The starting design is a nanobody that sits against a patch of loops on serine O-acetyltransferase, touching it with all three of its binding loops, CDR1, CDR2 and CDR3.

Target sequence: MQTLVRLQNVAHKLERNKITKLGARVIELIIRLVYGCYLPAGAKIDPTVHFHHNGLAVVVNKLSVIGPNCQIGPQVVLGGRSPIVGAPKLEADVVIHSGAKLIGPITLAQGCIVGANAVVISDVPAFSTAVGVPAKIIQKLT

Starting nanobody: QVQLVESGGGLVQVGGSLRLSCVVSGSTFSVSRVGWYRQAPGKRREMVADIYASGTTEYAGSVKGRFTISRDNAKKTSYLQMNNVKPEDTGVYYCRLRTMDDYWGQGTQVTVSS

Backbone model:
């Protein structure tokens, strides 16, 4: 769907085969140079995901999972939390506003929203909103 | 820019049916959460129904079982099927599109008469 996502999905397929793996590195470089973001081949990104502003300054850890219909703002980071293994997993319909930092092997459940510049270090329940540094769950907003 | 245009409002008799439409111009419709809200005179605007891009729906208790929200991503359109309408369903119905920003339509009047 979105060209950026198509490129990353192709890299994801190429990563799984040792003969084609070098092609994934080339695509990763193209993404970095053309879009100014880091979307590694290892990350699992659903084809329906939308990166607002073509992912400008987005950084995604290779172990990340981004589910269907998610929206990712610019300057978002999906990061690990060394020495813990893992990265964020986003369920369907998740919205991550600009500048948010999601850190560690956390799960963002269906339909949840992360506010701009929030720092999320814990799981976020379905259909809830997390805001602040560190992020806290607030009442469902309309 | 994103624009929302509601249509299908009008007069309907108690117990009748009416279908509202919301046409969205914008490239983010397919991932957006779409909602229908209503406002009766002298009351706050209240949620009626929501639909997520995945197709998951939510309804206000007062309309559950009577109203059905749907979406057609190809037409960038949301529908609100209103069945078995009641006098308390009278009001201005607004379409809401949730992306990174929050967009509202102008509203369409629904009037339930006896």
């Amino acid at each position: 769907m979105q060209t950026l996502v198509r490129l990353q999905n192709v890299a994801h397929k190429l990563e799984r085969n040792k003969i084609t793996k070098l092609g994934a590195r080339v695509i990763e470089l193209i993404i970095r140079l053309v879009y100014g973001c880091y979307l590694p081949a290892g990350a699992k990104i659903d084809p329906t995901v939308h990166f607002h502003h073509n992912g400008l300054a987005v950084v995604v850890n290779k172990l990340s999972v981004i589910g269907p219909n998610c929206q990712i703002g610019p300057q978002v980071v999906l990061g690990g939390r060394s020495p813990i293994v893992g990265a964020p997993k986003l369920e369907a319909d998740v919205v991550i506003h600009s500048g948010a930092k999601l850190i560690g092997p956390i799960t963002l459940a269906q339909g949840c929203i992360v506010g701009a510049n929030a720092v999320v270090i814990s799981d976020v329940p379905a259909f809830s909103t997390a805001v602040g540094v560190p992020a806290k769950i607030i009442q469902k907003l309309t | 820019q994103v624009q929302l245009v509601e249509s299908g409002g009008g007069l309907v008799q108690v117990g009748g049916s009416l279908r509202l439409s919301c046409v969205v111009s914008g490239s983010t419709f397919s991932v957006s959460r779409v909602g229908w809200y209503r406002q009766a005179p002298g009351k706050r605007r209240e949620m009626v129904a929501d639909i997520y891009a995945s197709g998951t729906t939510e309804y206000a208790g007062s309309v559950k079982g009577r109203f059905t929200i749907s979406r057609d991503n190809a037409k960038k359109t949301s529908y609100l099927q209103m069945n078995n309408v009641k006098p308390e369903d009278t009001g201005v119905y607004y379409c809401r599109l949730r992306t990174m920003d929050d967009y509202w339509g102008q509203g369409t009047q629904v009037t339930v008469s006896s």

Residues are numbered sequentially along each chain, without an antibody numbering scheme. All structures and binding effects here are computed, and it would take experiments to confirm them.

In CDR1, Val31 rests against the target's His50, Asn69 and Gln71. In CDR2, Tyr52 lies on target Asp93 and Phe127, Ala53 meets target Asn69, and Ser54, Thr56 and Glu58 make polar contacts. In CDR3, Arg96 and Arg98 hydrogen-bond to the target's C-terminal backbone, while Met100 nestles among target residues including His52, Gln71 and His97. Each step swaps binder residues in the incumbent, the best design so far, and is judged against it.

When it comes to Ala53Asn, predicted binding gets much worse. Alanine's methyl group sits against target Asn69, and with asparagine the nanobody has no reliable placement. The spot may be too tight for a larger side chain.

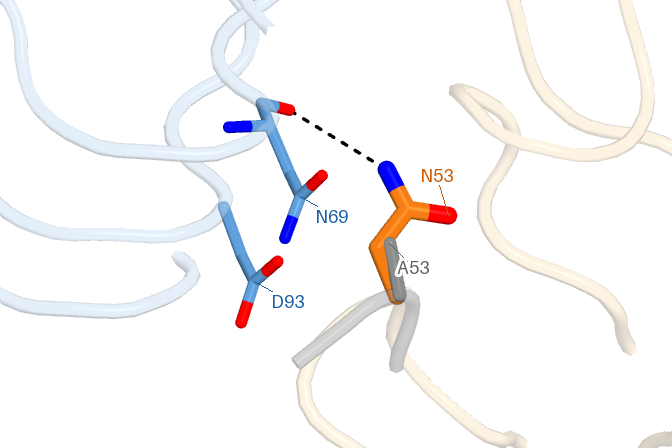
Ala53Asn is shown with the old side chain in gray, the new one in orange, and target Asn69 and Asp93 in blue. Dashes in these pictures mark polar contacts in a single prediction; the text goes by what most predictions agree on, which may be fewer bonds.

The Arg98Glu variant looks like a worse binder than the incumbent in the prediction. Arginine hydrogen-bonds to the backbone of target Leu141 and leans on Thr142, whereas glutamate only grazes target Gln71. Glutamate cannot donate that bond, which may explain the loss. Nearby, the binder's Met100 also slips off target Ile72 and Val95.

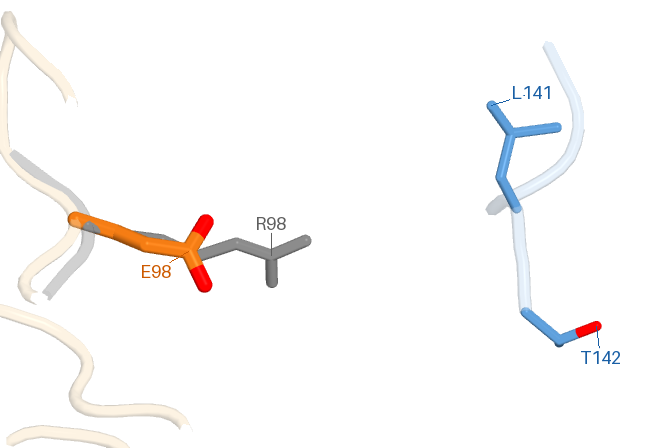
Arg98Glu is shown with target Leu141 and Thr142.

The binder bearing Ser54Asn and Arg98Pro is predicted to engage the target far less tightly. Serine hydrogen-bonds to target Asp93 and Gln110, and arginine holds the target's tail, but the variant settles into no convincing pose. Asparagine's extra length or proline's constrained backbone could be responsible.

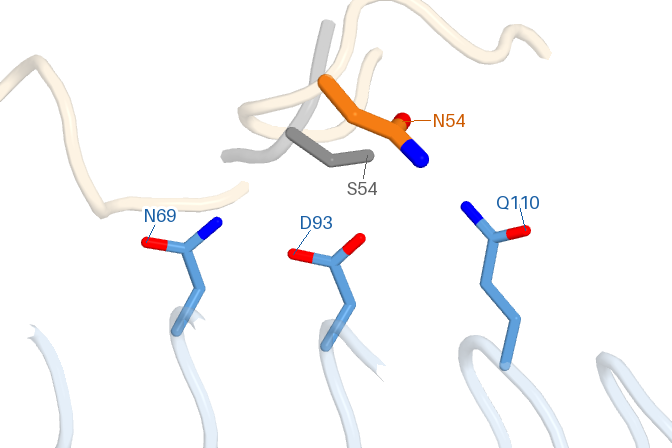
Ser54Asn appears beside target Asn69, Asp93 and Gln110.

With Val31Asp and Glu58Val, computed affinity falls sharply. One swap puts a charge where valine lies against target His50, Asn69 and Gln71, and the other removes the acid that forms a salt bridge with target Lys140. No dependable structure emerges, and the two effects cannot be separated.

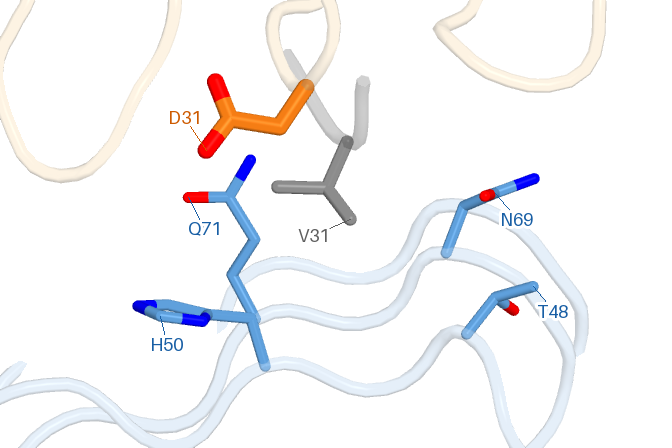
Val31Asp is drawn among target Thr48, His50, Asn69 and Gln71.

If Tyr52Asn and Arg98Lys are made, binding is expected to be much poorer. Asparagine lacks the broad ring that covers target Asp93 and Phe127, while lysine keeps arginine's charge but has fewer ways to donate hydrogen bonds. Either could matter, as the variant's position on the target is uncertain.

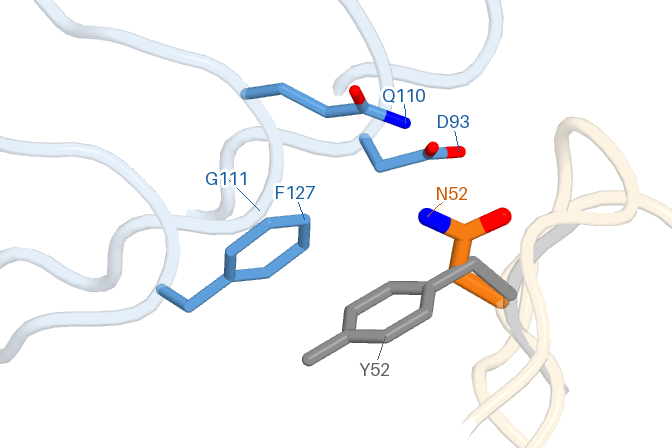
Tyr52Asn is laid onto the earlier design's pose, with target Asp93, Gln110, Gly111 and Phe127.

The predicted outcome for Ser54Tyr, set against the incumbent, is a large loss. Serine's small hydroxyl bonds to target Asp93 and Gln110, and the tyrosine variant cannot be placed with confidence. Tyrosine carries its hydroxyl at the end of a bulky ring, so size is a plausible problem.

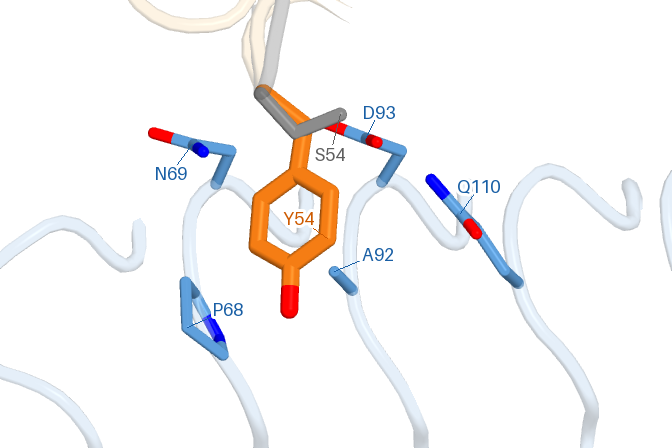
Ser54Tyr is overlaid on the earlier design's pose, near target Asn69, Asp93 and Gln110.

When it comes to Thr28Ile, modelled binding gets better. Threonine at this CDR1 position only brushes target His50 and His52, whereas isoleucine packs against both. Histidine rings offer flat faces, which probably suit the larger nonpolar side chain. This variant becomes the incumbent.

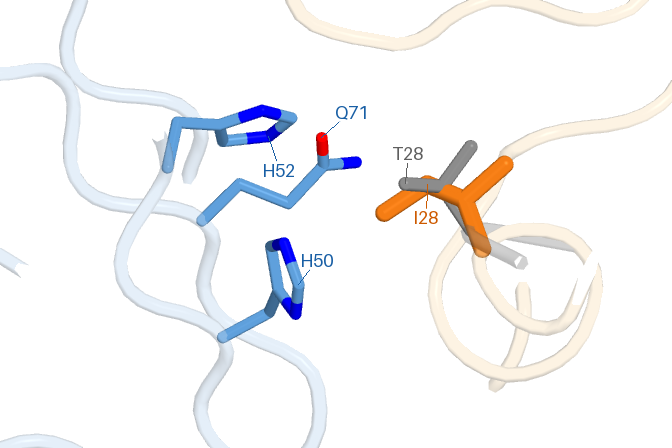
Thr28Ile is shown with target His50, His52 and Gln71.

The variant with Thr56Pro and Glu58Lys looks like a better binder in the calculation. In the incumbent, Thr56 hydrogen-bonds to target Gln110, and Glu58 now merely skims target Thr142. Both replacements lie against target Phe127, while the binder's Ser54 trades its bond with target Gln110 for one with Asn69. Proline's ring and lysine's hydrocarbon stem plausibly suit an aromatic neighbor, though neither can be credited alone. Both swaps carry forward.

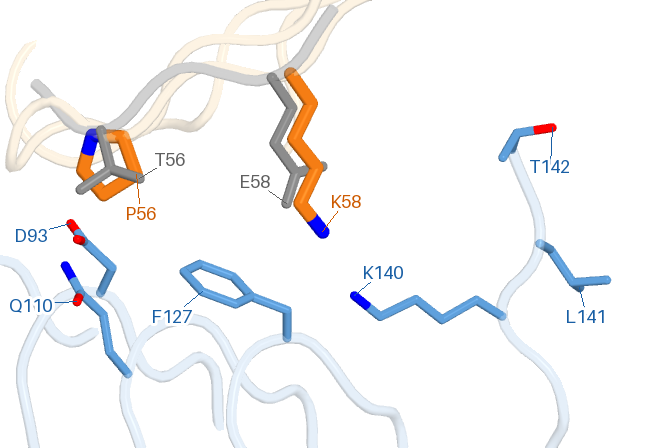
Thr56Pro and Glu58Lys appear with target Gln110, Phe127, Lys140 and Thr142.

The binder bearing Ile28Gln and Ser54Arg is expected to hold the target far less tightly than the incumbent does. Glutamine puts a polar group where isoleucine meets the target's histidines, and arginine is much longer than the serine bonded to target Asn69 and Asp93. With no trustworthy pose, the cause stays open.

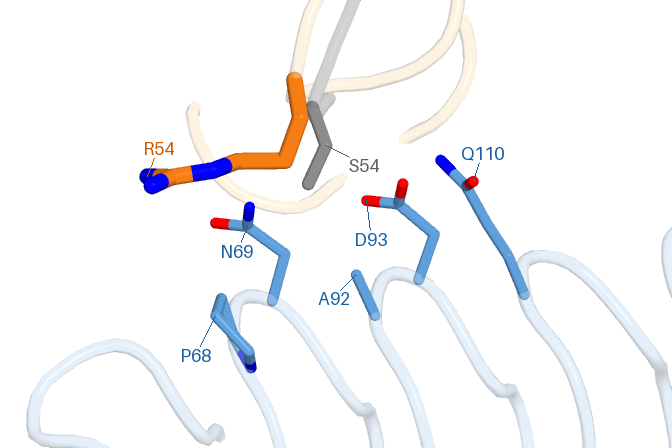
Ser54Arg is drawn beside target Asn69, Asp93 and Gln110.

With Val31Thr and Ser54Met, predicted affinity drops steeply. Threonine keeps roughly valine's shape but adds polarity beside target His50, and methionine has no hydroxyl to offer target Asn69 or Asp93. Either might hurt, but the modelled complex is too uncertain to show new contacts.

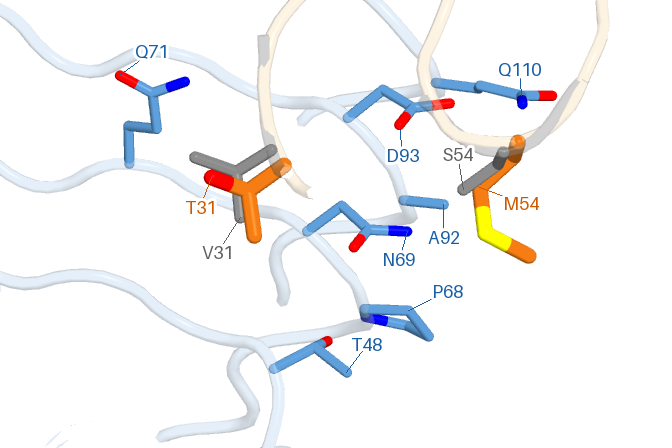
Ser54Met and Val31Thr are shown with target Asn69, Gln71, Asp93 and Gln110.

If Val31Arg and Ser54Ile are made, binding is predicted to be far poorer. Arginine stays on target His50 and bonds to the backbone of Thr48, but gives up valine's contacts with Asn69 and Gln71. Isoleucine rests on target Pro68 and Asn69 and keeps the backbone bond to Asp93, while serine's side-chain bonds disappear. The new contacts apparently do not make up for the old.

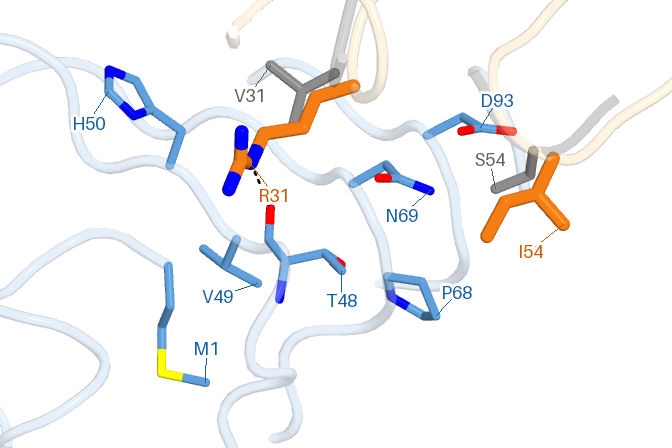
Val31Arg and Ser54Ile appear among target Thr48, His50, Pro68, Asn69 and Asp93.

The computed outcome for Ala53Tyr is a heavy loss. Tyrosine keeps alanine's contact with target Asn69 and adds Pro68, but the surrounding contacts shift. Although new hydrogen bonds form elsewhere, binder Ile28 leaves target His52, binder Tyr52 leaves target Gly111, and binder Ser54 loses its bond to target Asn69. As with asparagine, extra bulk here seems to disturb the fit.

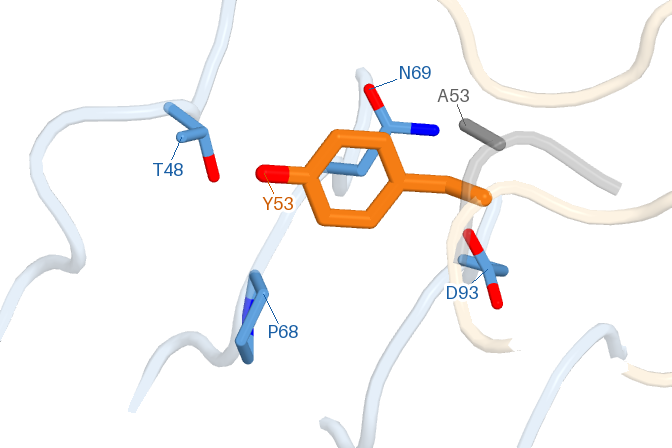
Ala53Tyr is drawn with target Thr48, Pro68, Asn69 and Asp93.

When it comes to Ser32Leu, predicted binding gets worse. Both side chains at this CDR1 position make only glancing contact with target Gln71, which explains little. Leucine may unsettle its neighbors instead: the binder's Val31 loses its backbone bond to target Gln71, and its Ile28 and Met100 come off target His52 and Gly73, respectively.

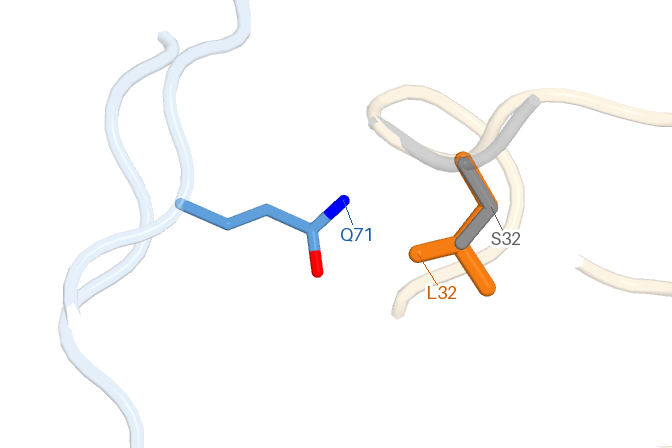
Ser32Leu is shown next to target Gln71.

The variant with Val31Ile and Asp101Glu looks, as modelled, like a better binder than the incumbent. Isoleucine covers the same target residues as valine, His50, Asn69 and Gln71, though without the backbone bond to Gln71. The binder's Ser32 now bonds to that glutamine, and its Ile28 loses touch with target His52. In CDR3, neither Asp101 nor Glu101 makes a lasting contact. Fuller packing at position 31 is a reasonable guess, but neither swap is tested alone. Both join the incumbent.

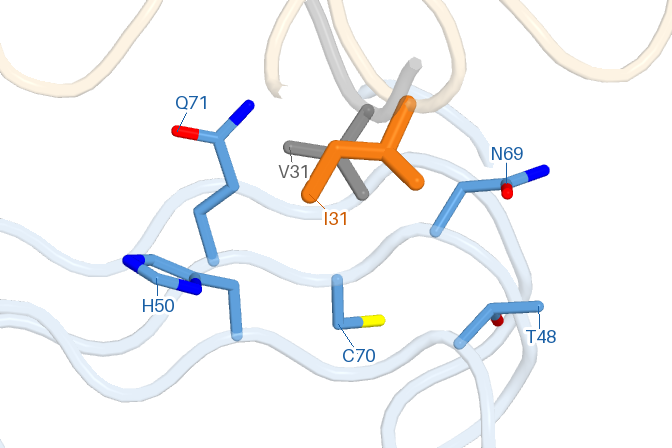
Val31Ile appears with target His50, Asn69 and Gln71.

The binder bearing Arg33Ile and Met100Glu is predicted to engage the target much less tightly. Position 33, in CDR1, hardly reaches the target with either residue. Glutamate at 100 gains hydrogen bonds with target Gln71, His97 and Ser98, but loses much of methionine's packing, including that against target Ile72 and Ile96. Burying a charge in this partly nonpolar site is probably costly, though the loss of the binder's Arg33 may contribute.

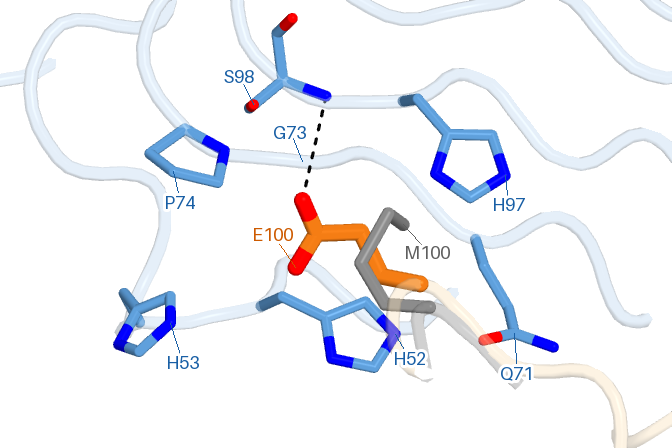
Met100Glu is drawn among target His52, Gln71, Gly73, His97 and Ser98.

With Ser32Leu and Ala53Gln, expected affinity falls a long way. Leucine presses against target Gln71 but cannot make serine's hydrogen bond, glutamine still meets target Asn69, and the binder's Ile28 comes away from target His50. The result agrees with the earlier losses from enlarging either position alone.

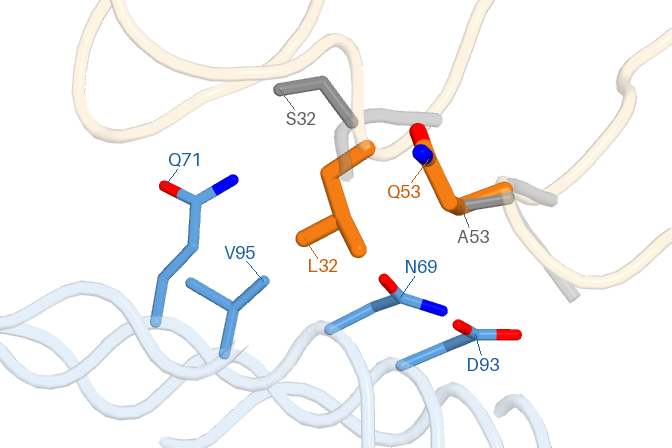
Ala53Gln and Ser32Leu are shown with target Asn69, Gln71, Asp93 and Val95.

The best design overall carries Thr28Ile, Val31Ile, Thr56Pro, Glu58Lys and Asp101Glu, and is predicted to bind far better than the start, with a confidently modelled interface.

Final nanobody: QVQLVESGGGLVQVGGSLRLSCVVSGSIFSISRVGWYRQAPGKRREMVADIYASGPTKYAGSVKGRFTISRDNAKKTSYLQMNNVKPEDTGVYYCRLRTMEDYWGQGTQVTVSS

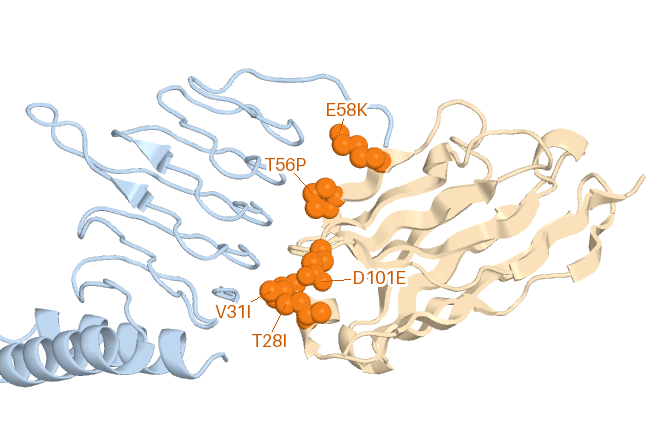
The whole final complex shows the target in pale blue and the binder in pale orange, with side chains that differ from the start as orange spheres.

Against this target, the predictions favor nonpolar packing on its aromatic rings. That means isoleucine at binder positions 28 and 31 against target His50, and the binder's Tyr52, Pro56 and Lys58 around target Phe127. Of these, only Ile28 is supported by a single swap. They also favor keeping methionine at 100, flexible and uncharged, against target Ile72, Ile96 and their neighbors.

Between those patches, the predictions favor small side chains: serine at 32 to bond with target Gln71, alanine at 53 against target Asn69, and serine at 54 to bond with target Asp93 and Gln110. The binder's Arg98 seems worth keeping too, since every variant replacing it fares worse, although it is not among the final design's contacts. The clearest thing to avoid is bulk at 32, 53 or 54. More tentatively, because the evidence comes from paired swaps, the predictions disfavor polar or charged side chains at 28, 31 and 100, and losing the aromatic ring at 52.